# Mutating a Nanobody Against a YbaK/Prolyl-tRNA Synthetase Domain

The target is a YbaK/prolyl-tRNA synthetase protein from Eubacteriales, possibly a single domain of a longer chain. The binder is a nanobody, a single antibody domain that reaches its target mainly through three loops, CDR1, CDR2 and CDR3. Both chains are numbered sequentially from the first residue shown, so the nanobody numbers do not follow an antibody scheme.

Target sequence: MFFDGAGCKNLFLRNRKGDIHYLVVVEESKTVDLKKLSKDIGSTPLSFGSEERLYNNLGLMRGSVTPMGLINNTDKKVKLIIDSDLAKSQKIAVHPNVNTATIVLSLKDLEKFVHWCGNEFSYIKI

Starting nanobody sequence: DVQLQASGGGSVQAGGSLRLSCVASQNFSADVVMGWYRQVPGSQRERVALIISNNTVPAGSVEGRFTISRDNAKNSIYLQMNNLKPEDSAVYYCRADQGGIYWGQGTQVTVSS

Computed backbone of the complex, before any changes:
Amino acid sequence: MFFDGAGCKNLFLRNRKGDIHYLVVVEESKTVDLKKLSKDIGSTPLSFGSEERLYNNLGLMRGSVTPMGLINNTDKKVKLIIDSDLAKSQKIAVHPNVNTATIVLSLKDLEKFVHWCGNEFSYIKI
Amino acid sequence: DVQLQASGGGSVQAGGSLRLSCVASQNFSADVVMGWYRQVPGSQRERVALIISNNTVPAGSVEGRFTISRDNAKNSIYLQMNNLKPEDSAVYYCRADQGGIYWGQGTQVTVSS
């Protein structure tokens, strides 16, 4: 698929206790060092959230992780982390909550969406 | 200030369809987030669907049966509701976020089995 935006991958993570979840948006070819990330955000060691945790928090299935799932996060406790290197692209490609096609939206539109949902977000150099 | 006027509710049998409308008192900015919520008595308002620019985001709870759309020429958004179920019965509210949060007055949807 060819489009005018950065291709992204989405990591659904949790702290050791499992009471805090993170959704991390990075460029799809980037390698993410979870040990470094946990230190940078002040978390206990990070690990991937289970499929059950993903569904319960974001209403999503494995293989369909997207920041658009925040619409389903009723307690608003999932924290969105956006790789600051994505800001260079101005647009990113994300999966929709339902069905097939990649959505291309500006980072400003993503920020407005997250603000509407009420979730916390931050830009981190990953 | 933006004022929002919701309409299109009513009574319908299960399996039926309704189209809700929400008209704003002034032009939307192209990048305004707008959406629909619903509420049954005794519960918090539940998000139903959002639209931002040309991107629509339905909530998982509506299982793909509802479609939000926008007509900027009429300063309106719509919610097309298909295959309605009794559990869809609620007051439906539109919301816009443009320099503040604005809510419509709500429109009742009642789905009988």
């Amino acid at each position: 698929m060819f489009f005018d935006g950065a291709g992204c991958k989405n990591l659904f993570l949790r702290n050791r206790k499992g009471d805090i979840h993170y959704l991390v948006v990075v460029e799809e070819s980037k390698t993410v060092d979870l040990k470094k990330l946990s230190k940078d955000i002040g978390s206990t060691p990070l690990s991937f959230g289970s499929e059950e945790r993903l569904y319960n928090n974001l209403g999503l299935m494995r293989g369909s992780v997207t920041p658009m799932g925040l619409i389903n996060n009723t307690d608003k406790k999932v924290k969105l982390i956006i790789d600051s290197d994505l800001a260079k692209s101005q647009k990113i490609a994300v999966h929709p909550n339902v069905n097939t096609a990649t959505i291309v939206l500006s980072l400003k539109d993503l920020e407005k969406f997250v603000h509407w949902c009420g979730n916390e977000f931050s830009y981190i150099k990953i | 200030d933006v004022q929002l006027q919701a309409s299109g509710g009513g009574s319908v049998q299960a399996g039926g369809s309704l189209r809700l409308s929400c008209v704003a008192s002034q032009n939307f900015s192209a990048d305004v987030v707008m959406g629909w919520y619903r509420q049954v008595p005794g519960s918090q308002r539940e998000r139903v669907a959002l639209i931002i620019s040309n991107n629509t985001v339905p909530a998982g709870s509506v299982e793909g049966r509802f479609t939000i759309s926008r007509d900027n020429a009429k300063n309106s958004i719509y919610l097309q509701m298909n295959n309605l179920k009794p559990e869809d019965s609620a007051v439906y509210y539109c919301r816009a976020d443009q320099g503040g949060i604005y809510w419509g007055q709500g429109t009742q949807v009642t789905v009988s089995s």

No experiment stands behind what follows: the structures and the effects on binding are all computed by models.

The modelled site on the target is a largely hydrophobic surface with charges at its edge. Target residues M68, I71, F113 and W116 come from helices and I103 from a strand, while D109 and K112 add a negative and a positive charge. In the starting design, binder residues L50 and V57 in CDR2 cover the greasy part. In CDR1, binder D31 forms a salt bridge with target K112, and V33 lies against K112 and W116. Binder R95 and D97 in CDR3 rest on W116. From the framework, binder Y37 and R47 add hydrogen bonds, and G60 adds one through its backbone to target N72.

Each variant below is built on the best design so far, called the baseline. A variant becomes the new baseline only if it is predicted to be better.

## S53D

Binder S53, in CDR2, hydrogen-bonds to target D109. The mutation replaces this small, neutral side chain with a negatively charged one.

The modelled interface deteriorates sharply, and the baseline stays. The model no longer places the binder with any confidence, so there are no new contacts to read. A likely reason is charge: D109 is itself acidic, and a second acid facing it should be repelled.

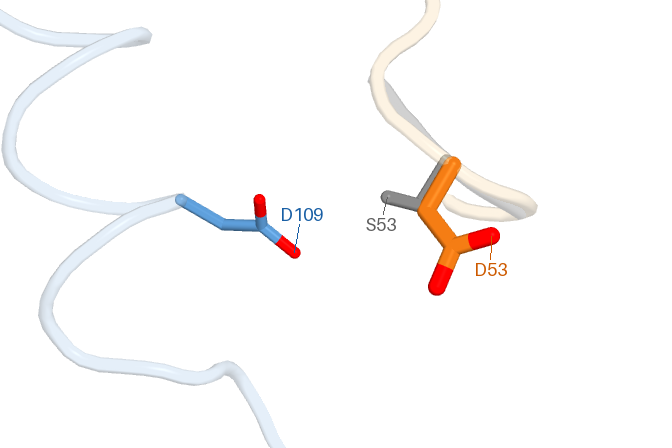
Close-up of S53D beside target residue D109, with the old side chain in gray, the new one in orange and the target in blue. Throughout, dashed lines are the polar contacts of just the one model drawn; the text counts only contacts that most of the models share.

## G35P + S53D

This variant pairs S53D with a second mutation. Binder G35, in CDR1, only grazes target W116, and proline would make that position bulkier and more rigid. S53 again starts from its hydrogen bond to target D109.

By the score the variant is far inferior to the baseline, which is kept. Its pose is also unreliable. Since S53D causes a large predicted loss by itself, the charge clash with D109 may be enough to explain this one, and the effect of G35P cannot be read.

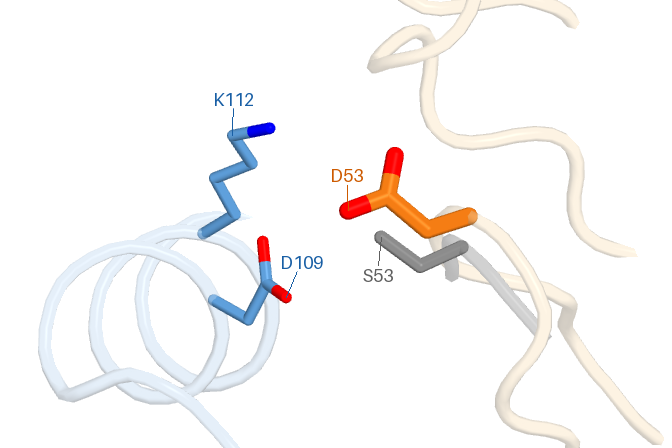
Close-up of S53D in the variant that also carries G35P, with target residues D109 and K112.

## A96W

Binder A96 sits in CDR3, where its small side chain comes only lightly against target W116. Tryptophan offers a large aromatic surface in its place.

The variant is predicted to bind more weakly, a plain loss rather than a drastic one, and the baseline is unchanged. The model does not settle on a dependable pose. Perhaps the space beside W116 is too tight for so large a side chain, even though two aromatic rings can often stack well.

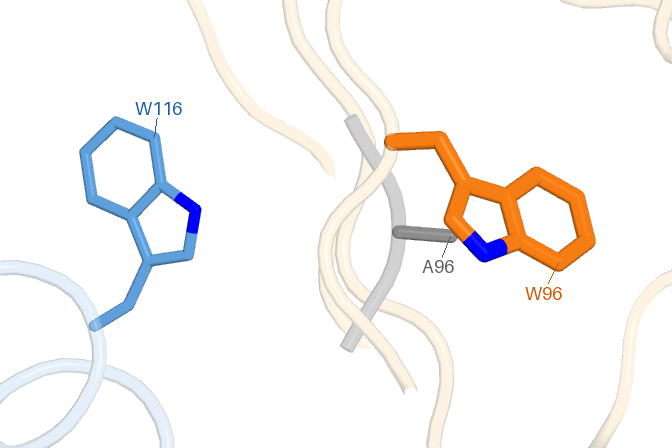
Close-up of A96W near target residue W116.

## R95N

Binder R95, also in CDR3, lies against target W116 with its long, positively charged side chain. Asparagine is shorter and neutral, but still polar.

The score hardly moves, so the baseline remains. N95 makes only slight contact with W116. Elsewhere, binder R47 now leans on W116, while binder L50 loses its contact with target I71 and D97 loses its own with W116. The gain and the losses may roughly cancel.

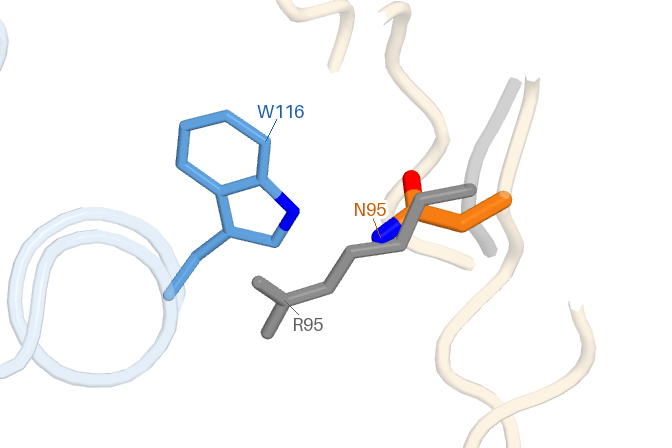
Close-up of R95N near target residue W116.

## L50Y

Binder L50, in CDR2, is surrounded by hydrophobic target residues: I71, F113 and W116. Tyrosine keeps a large nonpolar ring but is bigger than leucine and carries a polar hydroxyl group.

The modelled interface deteriorates by a wide margin, and the baseline holds. No pose can be trusted, so the fate of the individual contacts is unknown. Size is a plausible culprit, as leucine may already fill the space available.

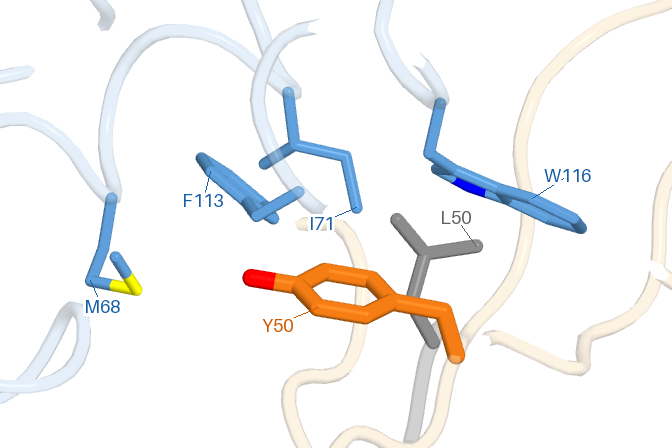
Close-up of L50Y among target residues M68, I71, F113 and W116.

## R95K

Here binder R95, resting on target W116, becomes lysine, which is also long and positively charged.

The variant is neither superior nor inferior by the score, and the baseline carries on. K95 still lies against W116. Binder D31 gains contact with target K112, and D97 exchanges its contact with W116 for a hydrogen bond to target H115, but binder R47 now sits near the like charge of target K76. The similar length and equal charge of the two side chains probably account for the small effect.

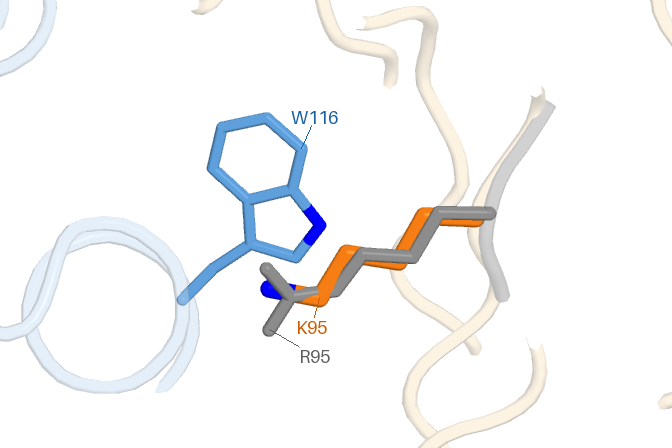
Close-up of R95K near target residue W116.

## P58Y

Binder P58, near the end of CDR2, just reaches target I71 and N97. The mutation exchanges a compact ring for a larger aromatic one with a hydroxyl group.

The modelled interface improves, and P58Y joins the baseline. Y58 hydrogen-bonds to target N97, though through its backbone and not its ring. Around it, binder Y37 gains a hydrogen bond to the backbone of target W116, R47 comes to rest on W116, and I52 reaches target F113, while L50 gives up I71. The gain seems to come from this wider resettling, as the contacts show no clear role for the new ring.

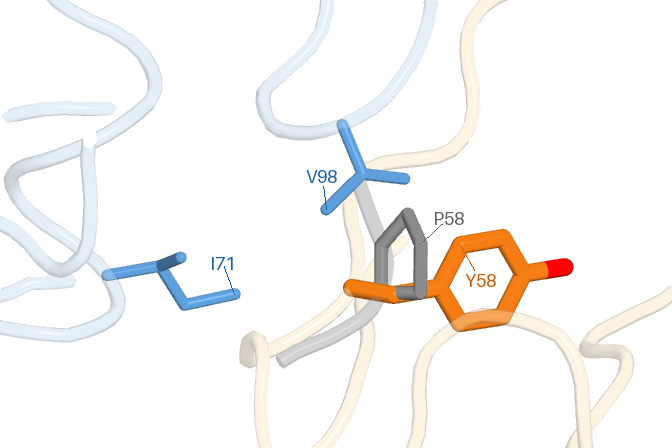
Close-up of P58Y with target residues I71 and V98.

## N55K

Binder N55, in CDR2, lies against target I103 and L105. Lysine is longer and brings a positive charge.

Predicted binding stays level, and the baseline is not replaced. K55 keeps I103, loses L105 and hydrogen-bonds to the backbone of target V104. Binder R95 also gains a hydrogen bond to the backbone of target W116. That these additions bring no predicted benefit may reflect the cost of placing a charged side chain beside nonpolar residues.

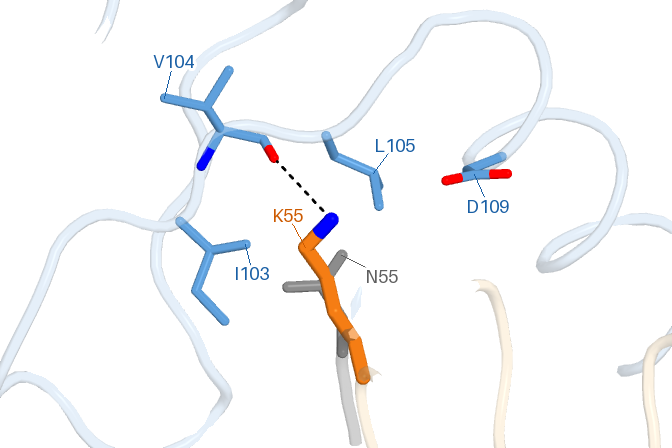
Close-up of N55K with target residues I103, V104, L105 and D109.

## Y58I + D97S

Two mutations arrive together. Binder Y58, which holds target N97 through its backbone, becomes isoleucine. Binder D97, which lies against target W116 in CDR3, becomes serine, which is smaller and uncharged.

The variant is predicted to bind much more weakly, so the baseline keeps both original residues. I58 retains the backbone hydrogen bond to N97, whereas S97 has little contact left with W116. The visible loss is therefore at position 97, but without the single mutations neither change can be blamed with certainty.

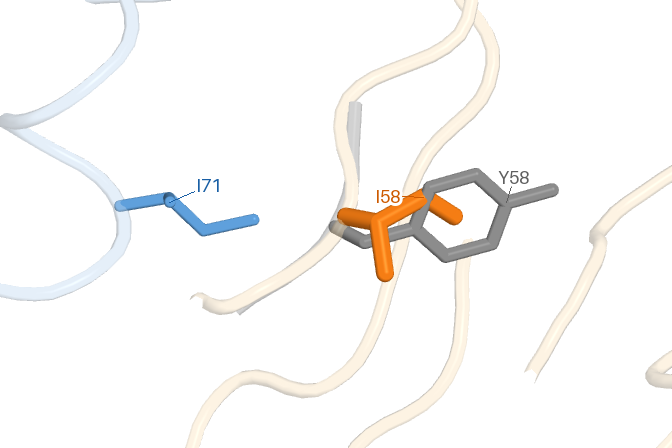
Close-up of Y58I with target residue I71.

## V57F

Binder V57, in CDR2, faces target M68, I71 and F113, all hydrophobic. Phenylalanine is also nonpolar, but larger and aromatic.

This variant is superior by the score and becomes the baseline. F57 stays against M68 and F113 but no longer touches I71. Binder R47 gains a hydrogen bond to target N119, and R95 gains one to the backbone of target W116. There are costs as well: the salt bridge between binder D31 and target K112 disappears, as does N55's contact with target I103. A larger nonpolar side chain probably suits this greasy surface.

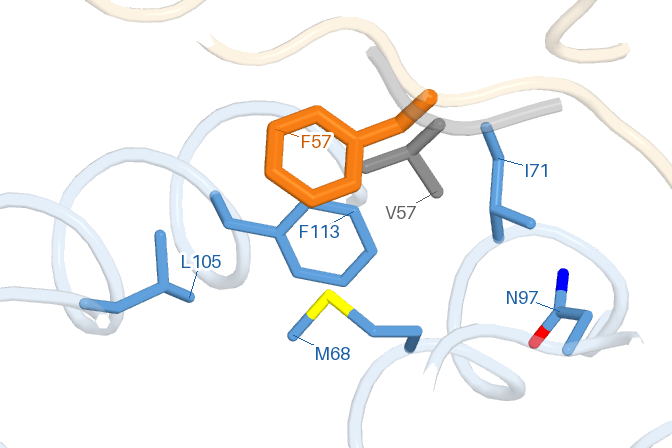
Close-up of V57F among target residues M68, I71, N97, L105 and F113.

## A30T + V33L

Both mutations are in CDR1. Binder A30 has no lasting contact with the target, while V33 lies against target K112 and W116. Threonine adds a hydroxyl group at 30, and leucine adds length at 33.

The modelled interface deteriorates severely, leaving the baseline as it was. The pose is too uncertain to interpret. Extra bulk at 33, the position in contact, may be the problem, but the pair was not separated.

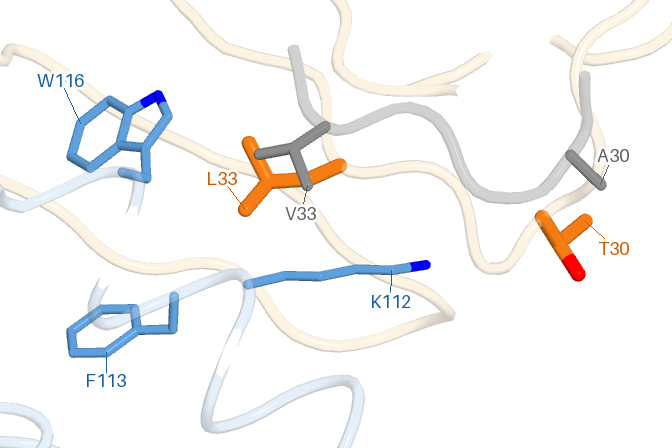
Close-up of V33L and A30T with target residues K112, F113 and W116.

## F28L + N55A

Binder F28, in CDR1, has no steady contact with the target. Binder N55 now only skims target I103 and L105. The variant shortens both, to leucine and alanine.

It is inferior by the score, clearly but not drastically, and the baseline stands. L28 still touches nothing consistently, and A55 loses the light contact that N55 had. So small a change at the interface does not fully explain the result, and the two mutations cannot be told apart.

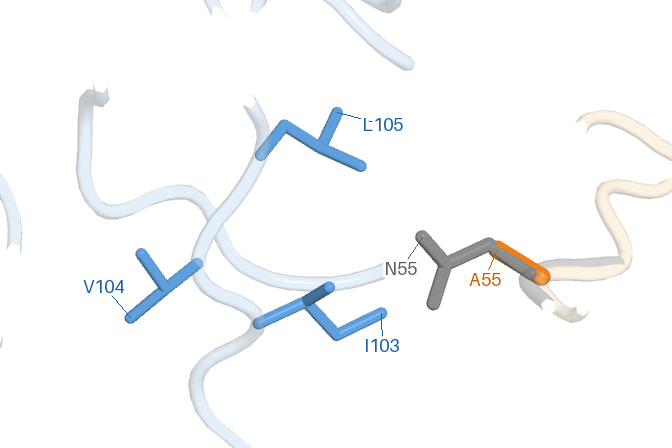
Close-up of N55A with target residues I103, V104 and L105.

## G35F

Binder G35, in CDR1, has no side chain beyond a hydrogen and meets target W116 only lightly. Phenylalanine puts a large aromatic ring there.

Predicted binding falls steeply, and the baseline retains glycine. The model offers no reliable pose. Crowding is the simplest inference, since a bulky ring now has to fit where there was almost nothing.

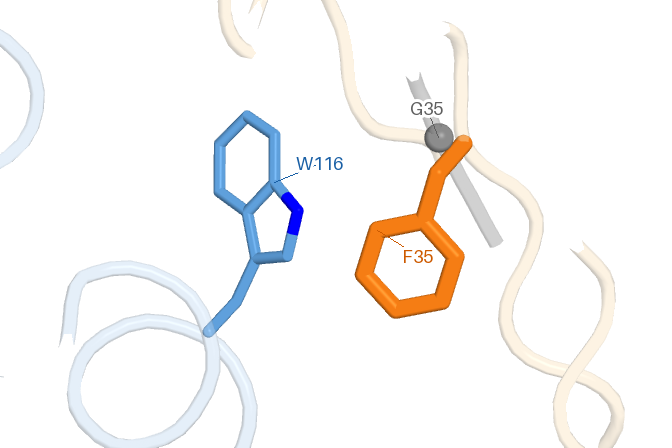
Close-up of G35F near target residue W116.

## V33P + I52L

Binder V33 lies against target K112 and W116, and I52, in CDR2, against target D109, K112 and F113. Proline is more rigid than valine, while leucine is an isomer of isoleucine with a different shape.

The variant is predicted to bind more tightly, and both mutations enter the baseline. P33 and L52 keep the same partners as the residues they replace. The differences lie nearby: the salt bridge between binder D31 and target K112 returns, and binder R95 hydrogen-bonds to the backbone of target H115. The restored pairing of opposite charges may help, but the credit cannot be divided between the two mutations.

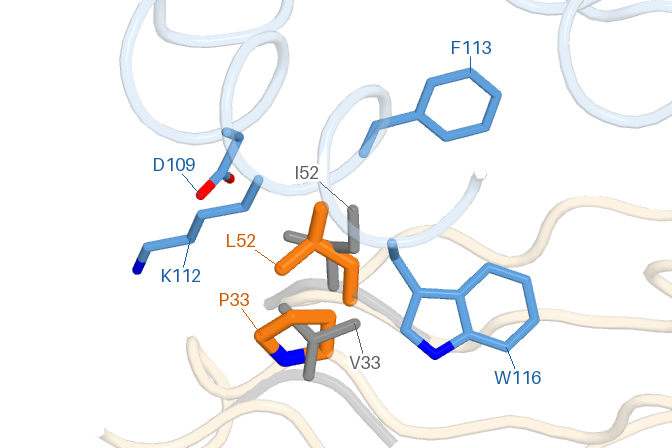
Close-up of I52L and V33P with target residues D109, K112, F113 and W116.

## D97Q

Binder D97 now hydrogen-bonds to target H115. Glutamine is longer and can still hydrogen-bond, but has no negative charge.

The modelled interface deteriorates greatly, and the baseline keeps aspartate. Q97 does hold its hydrogen bond to H115 and also lies against it. Its neighbors fare worse: binder R47 loses W116, R95 loses its hydrogen bond to the backbone of H115, and I101 loses its contact with H115. The longer side chain may be displacing them.

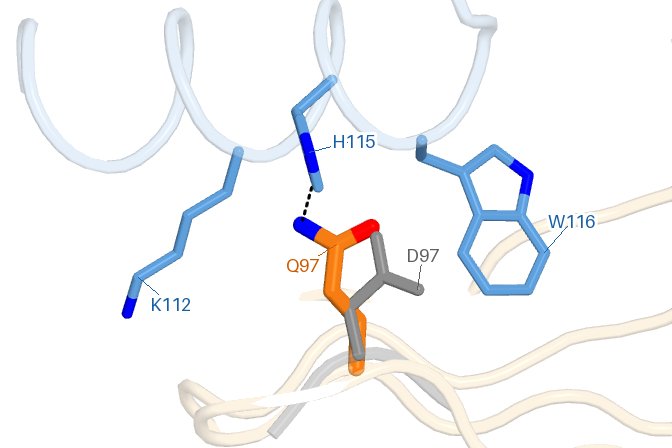
Close-up of D97Q with target residues K112, H115 and W116.

## R95N on the Current Baseline

The mutation from arginine to asparagine is tried again in a changed setting. Binder R95 now rests on target W116 and hydrogen-bonds to the backbone of both H115 and W116.

This time the modelled interface improves, and N95 is carried forward. It hydrogen-bonds to W116 and lies against it, and binder D97 gains a hydrogen bond to the backbone of W116, while I101 loses H115. A short polar side chain seems able to serve W116 here without arginine's length. The earlier, neutral result suggests that the benefit depends on the surrounding mutations.

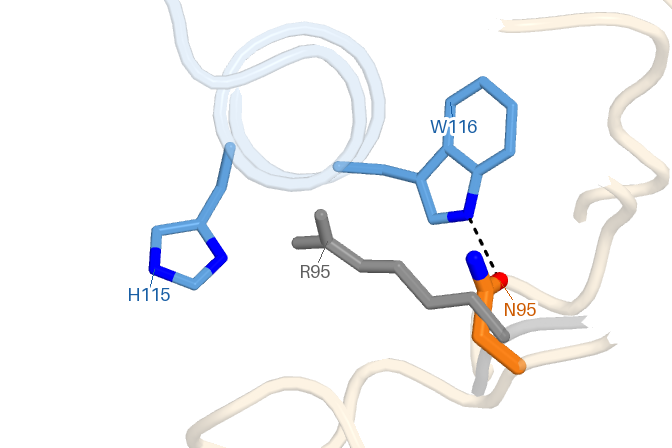
Close-up of R95N with target residues H115 and W116.

## L50Q

Binder L50 lies against target F113 and W116. Glutamine is of broadly similar size but polar.

The variant is far inferior by the score, and the baseline is retained. Its pose is not dependable. The likely reason is polarity: glutamine gives up leucine's nonpolar surface against two aromatic residues.

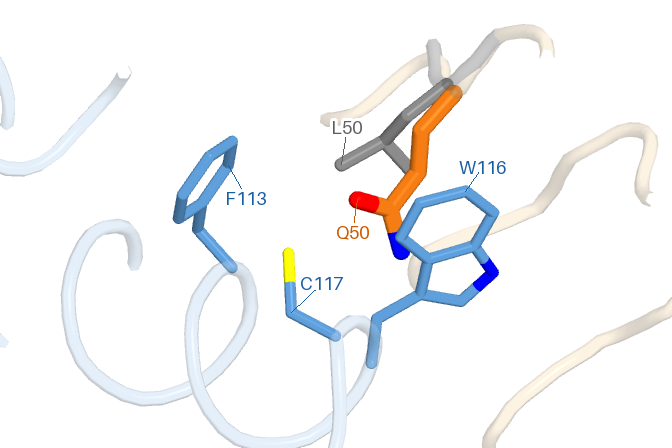
Close-up of L50Q, laid onto the earlier design's pose, with target residues F113, W116 and C117.

## The Final Design

The best design carries V33P, I52L, V57F, P58Y and R95N, and is predicted to bind far more tightly than the starting nanobody. The model is confident of its pose, though whether it binds in reality is unknown.

Final nanobody sequence: DVQLQASGGGSVQAGGSLRLSCVASQNFSADVPMGWYRQVPGSQRERVALILSNNTFYAGSVEGRFTISRDNAKNSIYLQMNNLKPEDSAVYYCNADQGGIYWGQGTQVTVSS

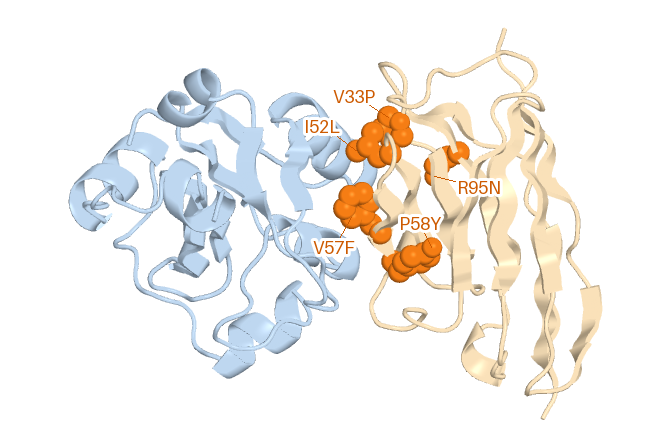
The whole final complex, with the target in pale blue, the binder in pale orange and the side chains that differ from the start as orange spheres.

## What This Target Wants From a Binder

The predictions favor a nonpolar center. Facing target F113 and W116, binder position 50 wants leucine: both the larger tyrosine and the polar glutamine bring large predicted losses. Position 57, by target M68 and F113, does better with phenylalanine than valine. Leucine at 52 and proline at 33 are favored as a pair, with their separate shares unknown.

Around that center, small differences in charge and size matter. Serine at 53 suits target D109, while aspartate there should be avoided. Aspartate at 97 serves target H115 and W116. Glutamine is much worse there, and serine failed only in company with Y58I. At 95, asparagine works well beside W116 in the final setting, though it was merely neutral earlier, as was lysine. Tyrosine at 58 improves on proline, for reasons the contacts only partly show.

Bulk is best avoided at binder positions 35 and 96, close to W116, where phenylalanine and tryptophan respectively are predicted to do harm. Position 55 tolerates lysine without gaining from it. Binder D31, Y37, R47 and G60 were never varied, but their contacts with target K112, W116, N73, C117 and N72 in the final model make them sensible residues to keep.